The binder covers a patch of β-strands and adjoining loops on a secreted protein from Pseudomonas, a surface that mixes aromatic and aliphatic side chains with serines and glycines. The binder is a nanobody, which reaches this surface with its three variable loops (CDR1, CDR2 and CDR3) and part of its framework. None of these binders has been made or tested, and all structures and binding outcomes are computed.

Target sequence: MKHQTLLISFLCCISLFANATDVPIKEGMSFVSARKALLQSGWKPNKTYSGEYGVENILMRKGFVEVESCSMGVQYCIFNYTKNNTCLGVGTVGEEIKDMRIYSWNFECPDVEQENLEK

Starting binder: QVQLVETGGGLVQPGGSLRLSCTASGYTIDDYIMNWVRQAPGKGLEWLSGILVRLDKTYYVDSVKGRFTISRDNAKNTLYLQMNSLQPDDTAVYFCARVDLDFGSGLRYYWGQGTQVTVSS

Residues are numbered sequentially along each chain, not by an antibody convention. Each variant carries one edit to the incumbent, the best design up to that point, and is compared with it.

## Variant 1: F103I

Binder Phe103, in CDR3, lies against target Ile78, Gly89, Val90, Gly91, Ser104, Trp105, Asn106 and Glu108, and the edit makes it isoleucine. Against the target, the F103I variant is predicted to perform far better than the starting design, and it becomes the incumbent.

Ile103 covers a smaller patch, comprising target Gly89, Val90 and Ser104 through Asn106. Elsewhere, binder Asp31 gains packing and a hydrogen bond with target Tyr103, while binder Ile33 leaves target Tyr76. A compact aliphatic group may sit better on these strands than a ring.

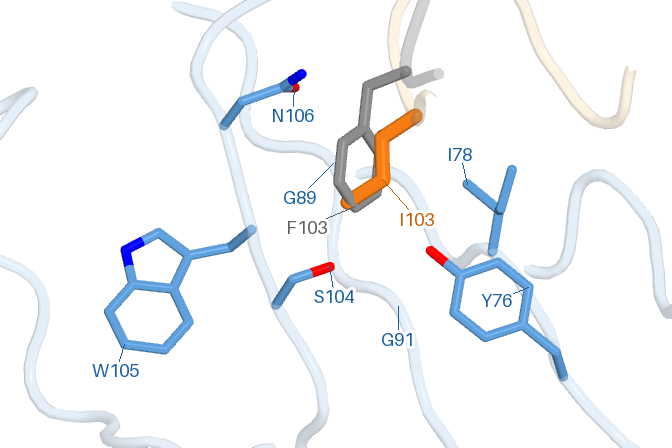
F103I, with the old side chain in gray, the new one in orange, and target residues including Gly89, Trp105 and Asn106 in blue. Each close-up shows one of several predicted models, with close polar atoms joined by dashes; the text counts only contacts that most of the models share.

## Variant 2: L52Y

Tyrosine replaces binder Leu52, a CDR2 residue touching target Val93 and Tyr103. With L52Y on the binder, predicted binding is sharply down from the incumbent. The variant cannot be placed reliably on the target, so its contacts are unknown. The larger, more polar ring may not fit the space that leucine fills.

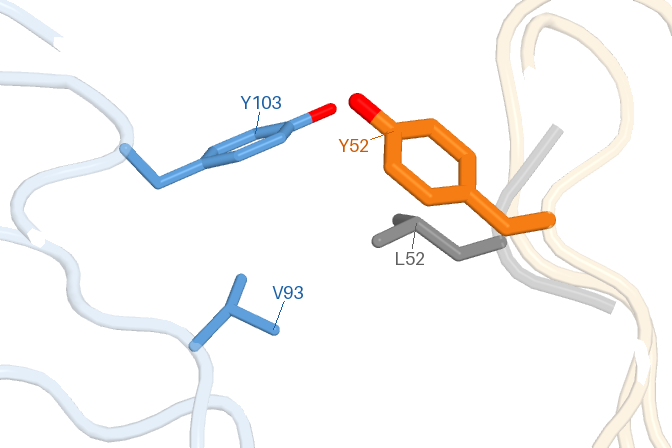
L52Y laid onto the incumbent's pose, beside target Val93 and Tyr103.

## Variant 3: L107I

Binder Leu107, in CDR3, rests on target Ser69, Cys70, Ser71, Tyr76 and Ile78, and here becomes its isomer. Relative to the incumbent, L107I makes the modelled interaction much weaker.

Ile107 keeps all those partners except Tyr76. Binder Asp31 loses target Tyr103, binder Ile33 shifts from target Val74 to Tyr76, and binder Leu101 and Ile103 pick up target Ile78. Since size is unchanged, side-chain shape is the likely cause.

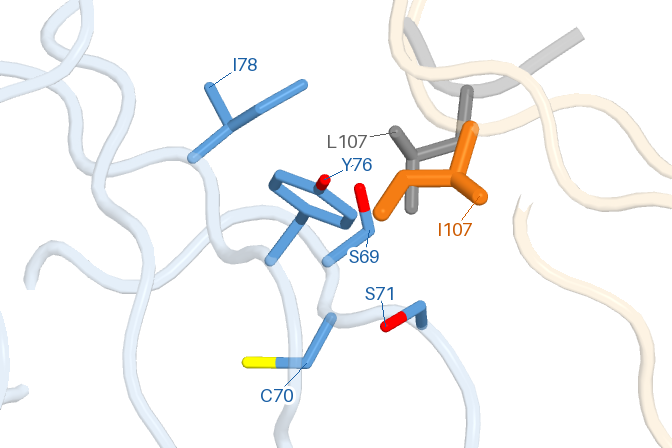
L107I among target Ser69, Cys70, Ser71, Tyr76 and Ile78.

## Variant 4: L107G

Glycine removes the side chain with which binder Leu107 spans target Ser69 through Ser71, Tyr76 and Ile78. The L107G variant is expected to perform far worse against the target than the incumbent. No dependable binding pose emerges. Lost nonpolar packing and a more flexible CDR3 could both contribute.

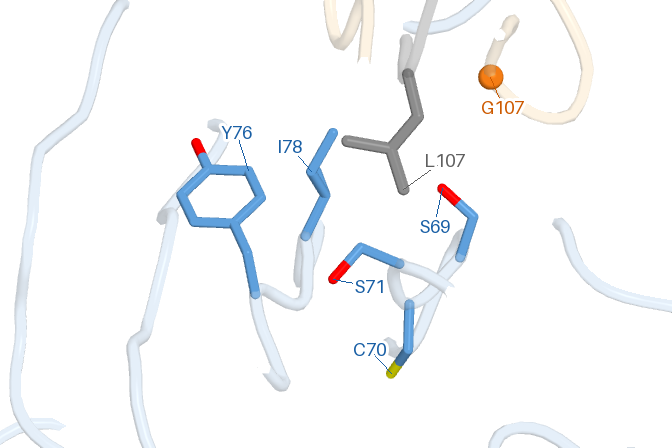
L107G superimposed on the incumbent's pose, with target Ser69 through Ser71, Tyr76 and Ile78.

## Variant 5: Y109M

Binder Tyr109, in CDR3, touches target Met72 and hydrogen-bonds to its backbone, and the edit substitutes methionine. With Y109M on the binder, computed binding is up on the incumbent, and the edit is carried forward alongside F103I.

Met109 gives up the hydrogen bond but stays against Met72. Binder Asn35 gains a hydrogen bond to the backbone of target Val74, and binder Val99 meets target Ser71. A flexible nonpolar chain plausibly lets this target loop settle closer to the binder.

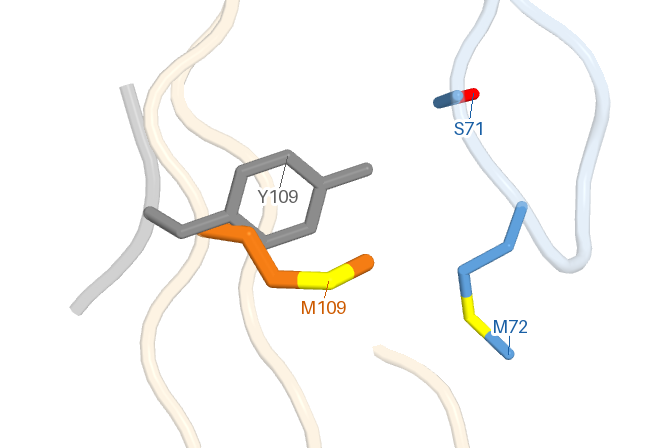
Y109M next to target Ser71 and Met72.

## Variant 6: V99T

Threonine puts a hydroxyl in place of one methyl of binder Val99, a CDR3 residue that contacts target Ser71. Relative to the incumbent, V99T makes the predicted interaction neither appreciably stronger nor weaker, and it is not kept.

Thr99 only grazes Ser71. The hydrogen bond from binder Asn35 to target Val74 disappears, while the backbone of binder Leu101 gains one to target Tyr76, so the changes may offset each other.

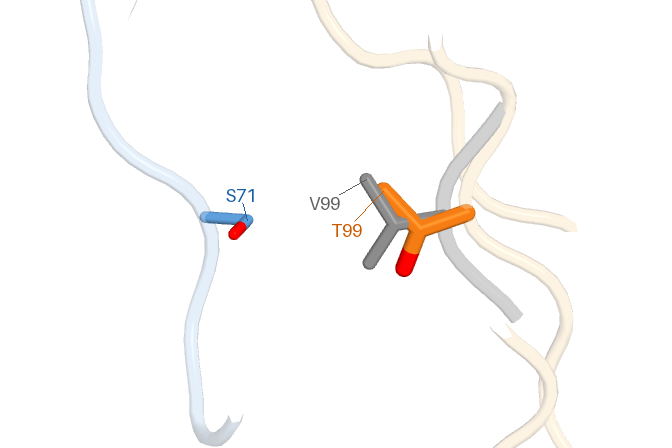
V99T beside target Ser71.

## Variant 7: L101P

Binder Leu101, in CDR3, lies against target Tyr76 and Tyr103 and is changed to proline. Against the target, the L101P variant is predicted to perform far worse than the incumbent.

Pro101 retains both tyrosines and adds a backbone hydrogen bond to Tyr76, which binder Ile33 now also touches. However, binder Asp31 loses its hold on target Tyr103. The local contacts do not explain so large a drop, though proline's constrained backbone may strain the loop.

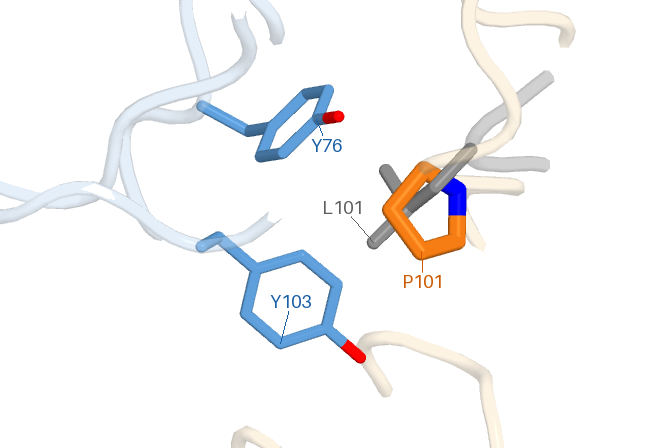
L101P with target Tyr76 and Tyr103.

## Variant 8: G106K

Lysine adds a long, charged side chain at binder Gly106, a CDR3 position that only skims target Glu68 and Ile78. G106K on the binder sends modelled binding steeply down from the incumbent.

Lys106 reaches target Gln114 and forms no salt bridge with Glu68. Binder Ile33 gains target Tyr76, but target Tyr103 loses its contacts with binder Asp31 and a hydrogen bond with binder Arg54. The loop may need glycine's small size or backbone freedom.

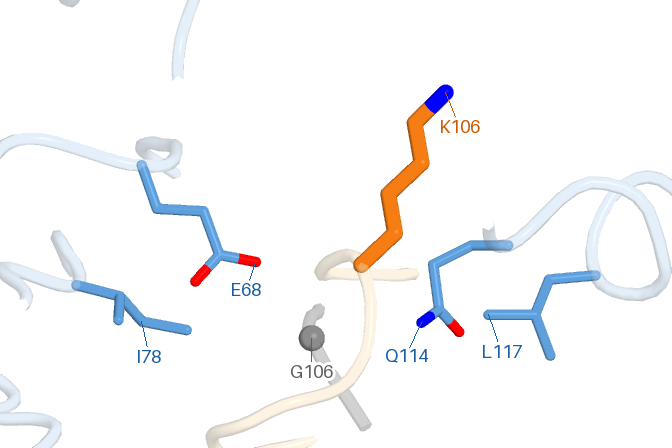
G106K with target Glu68, Ile78, Gln114 and Leu117.

## Variant 9: R54S

Binder Arg54, in CDR2, forms a salt bridge with target Glu27 and lies against target Tyr103, hydrogen-bonding to both its side chain and its backbone. The edit shortens it to serine. Relative to the incumbent, R54S makes the computed interaction much weaker. The variant's placement is uncertain. Serine presumably lacks both the reach and the charge to link these two target residues.

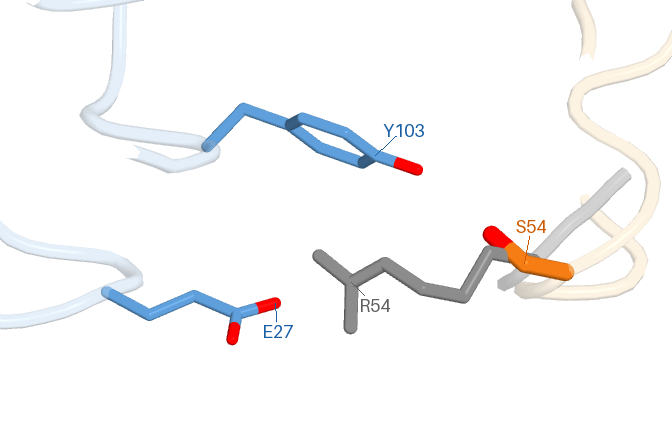
R54S laid onto the incumbent's pose, near target Glu27 and Tyr103.

## Variant 10: I103Y

Tyrosine replaces binder Ile103, which in the incumbent touches target Gly89, Val90, Trp105 and Asn106. The I103Y variant is expected to perform far worse against the target than the incumbent.

The new ring hydrogen-bonds to target Tyr76 and contacts Ile78 and Asn106, but leaves Gly89, Val90 and Trp105. Binder Ile33 gains target Tyr76, while the target's own Tyr103 loses binder Asp31 and a hydrogen bond with binder Arg54. Taken with the phenylalanine result, this suggests that aromatic bulk fits these strands poorly.

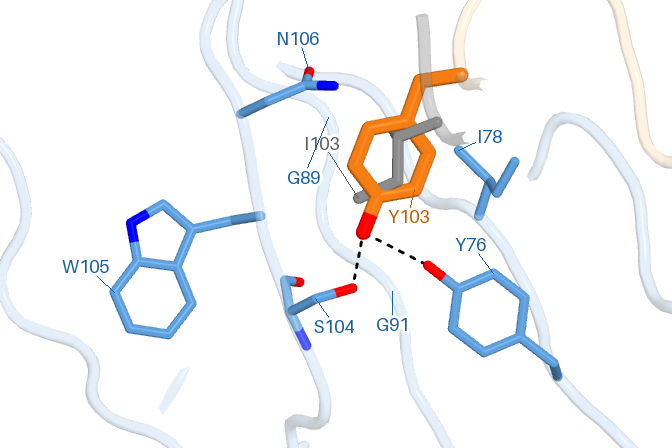
I103Y among target residues including Tyr76, Ile78, Gly89, Trp105 and Asn106.

## Variant 11: G104M

Binder Gly104, in CDR3, makes only glancing contact with target Asn106, Glu108 and Cys109, and here becomes methionine. With G104M on the binder, predicted binding falls far below that of the incumbent.

Met104 lies against target Glu108 and Pro110, but the neighboring binder Ile103 loses target Trp105 and Asn106. The added side chain appears to gain peripheral contact by pulling the isoleucine partly off its site.

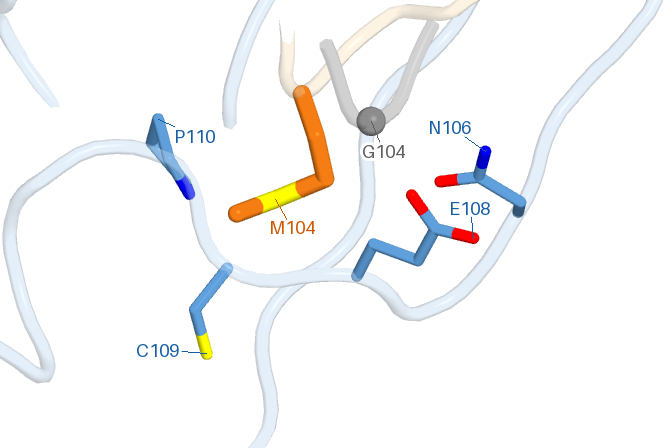
G104M beside target Asn106, Glu108, Cys109 and Pro110.

## Variant 12: L107S

A small, polar serine replaces binder Leu107 over target Ser69 through Ser71, Tyr76 and Ile78. Relative to the incumbent, L107S makes the modelled interaction weaker.

Ser107 still touches Ser69 through Ser71 and hydrogen-bonds to Ser69 and the Tyr76 backbone, but its packing against Tyr76 and Ile78 is gone. At target Tyr103, binder Asp31 trades its earlier contacts for a backbone hydrogen bond, and binder Arg54 loses a hydrogen bond. Binder Ile33 gains both target tyrosines. The new bonds probably repay only part of the lost nonpolar contact.

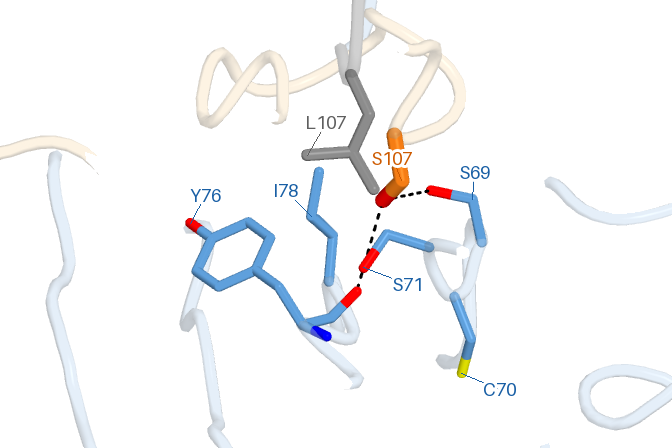
L107S with target Ser69, Cys70, Ser71, Tyr76 and Ile78.

## Variant 13: L107V

Valine, one carbon smaller, replaces binder Leu107 on the same target patch of Ser69 through Ser71, Tyr76 and Ile78. Against the target, the L107V variant is predicted to perform on par with the incumbent, so leucine stays.

Val107 preserves all of leucine's partners and adds a backbone hydrogen bond to target Ser69. Nonpolar contact with both Tyr76 and Ile78 seems to distinguish leucine and valine from the other residues tried here, although why isoleucine misses Tyr76 is unclear.

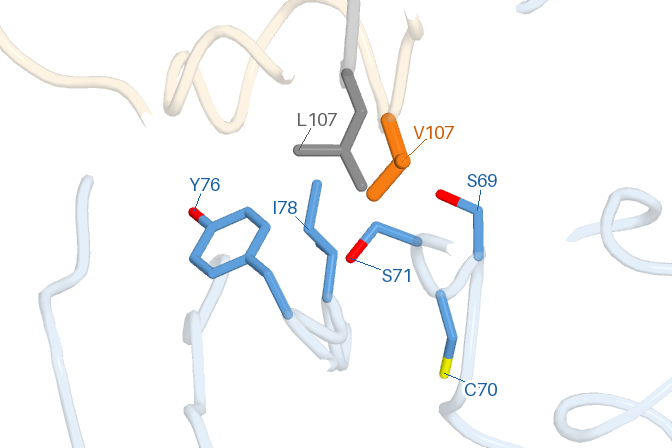
L107V against target Ser69 through Ser71, Tyr76 and Ile78.

## Variant 14: R54V

Binder Arg54, which links target Glu27 and Tyr103, becomes a short, branched valine. With R54V on the binder, computed binding is sharply down from the incumbent. No bound arrangement can be assigned with confidence. Valine's side chain can form neither a salt bridge nor hydrogen bonds, which likely accounts for the loss.

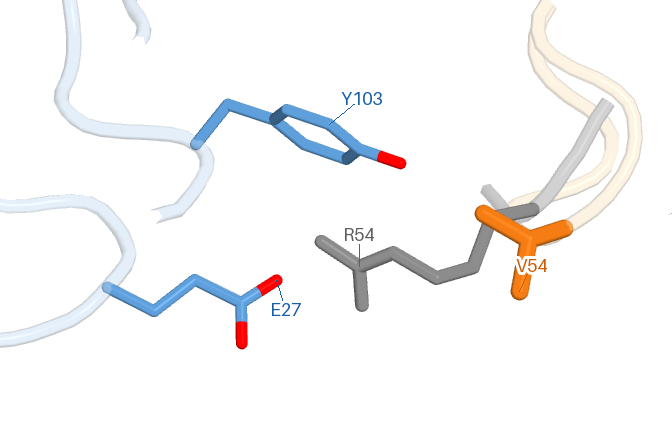
R54V near target Glu27 and Tyr103.

## Variant 15: L55M

Methionine replaces binder Leu55, a CDR2 residue resting on target Tyr103. Relative to the incumbent, L55M leaves the expected strength of the interaction about the same, and it is not adopted. Met55 touches the same tyrosine with no changes elsewhere, suggesting that either nonpolar chain can supply this contact.

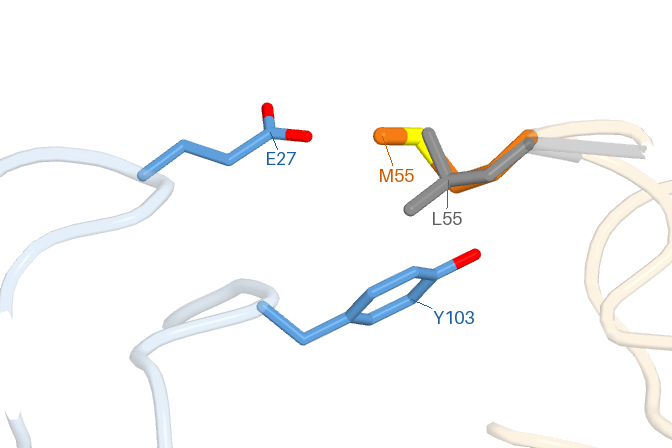
L55M with target Glu27 and Tyr103.

## Variant 16: R54F

Phenylalanine puts an aromatic ring where binder Arg54 pairs with target Glu27 and bonds to target Tyr103. Against the target, the R54F variant is predicted to perform far worse than the incumbent. Its pose remains unresolved. Together with serine and valine, this implies that neither a small residue nor nonpolar bulk replaces arginine's charge and hydrogen bonding.

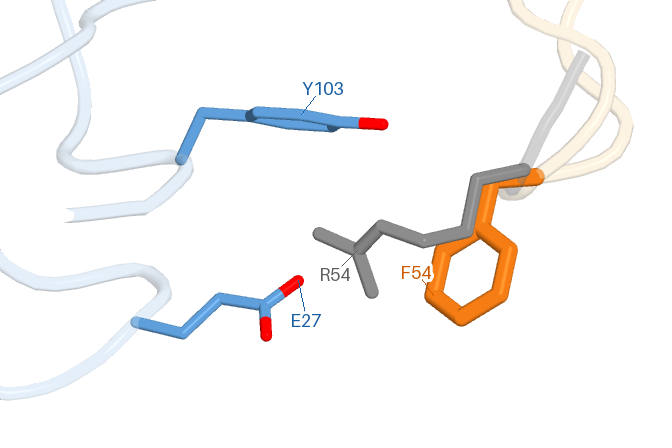
R54F superimposed on the incumbent's pose, beside target Glu27 and Tyr103.

## The final design

The best design carries F103I and Y109M. It is predicted to bind far better than the start, and its interface is modelled with confidence.

Final binder: QVQLVETGGGLVQPGGSLRLSCTASGYTIDDYIMNWVRQAPGKGLEWLSGILVRLDKTYYVDSVKGRFTISRDNAKNTLYLQMNSLQPDDTAVYFCARVDLDIGSGLRMYWGQGTQVTVSS

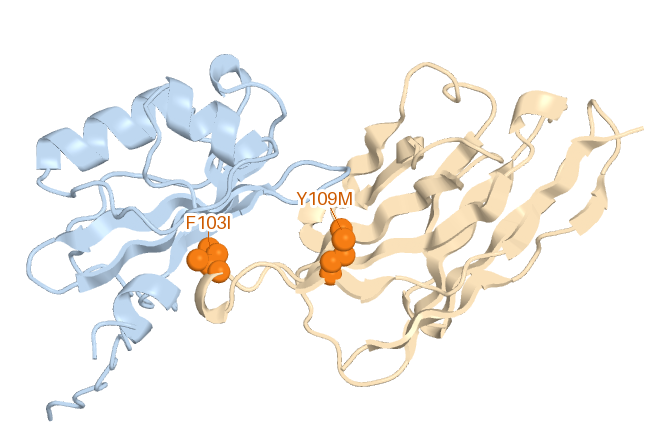
The final complex, with the target in pale blue, the binder in pale orange, and the side chains from F103I and Y109M as orange spheres.

## What the target asks of a binder

The predictions favor medium-sized aliphatic side chains where CDR3 meets the target's strands. Isoleucine suits binder position 103, over target Gly89, Val90, Trp105 and Asn106. Leucine or valine suits binder position 107, reaching both target Tyr76 and Ile78. On the adjoining target loop, methionine is preferred to tyrosine at binder position 109, where it joins framework Val37 and Trp111 around target Met72.

Target Tyr103 is the other focus, contacted by binder Asp31, Leu52, Arg54, Leu55 and Leu101. Here the predictions favor arginine at 54, which also pairs with target Glu27, and leucine at 52 and 101. Binder position 55 accepts methionine and, near target Ser71, position 99 accepts threonine, neither with a clear gain.

The predictions disfavor aromatic rings at binder position 103, tyrosine at 52, proline at 101, the uncharged replacements tried at 54, and isoleucine, glycine or serine at 107. They also favor keeping glycine at 104 and 106 over the long side chains tried there. An added hydrogen bond is not sufficient in itself, since several variants gain one yet rank lower while losing nonpolar packing or contacts around target Tyr103.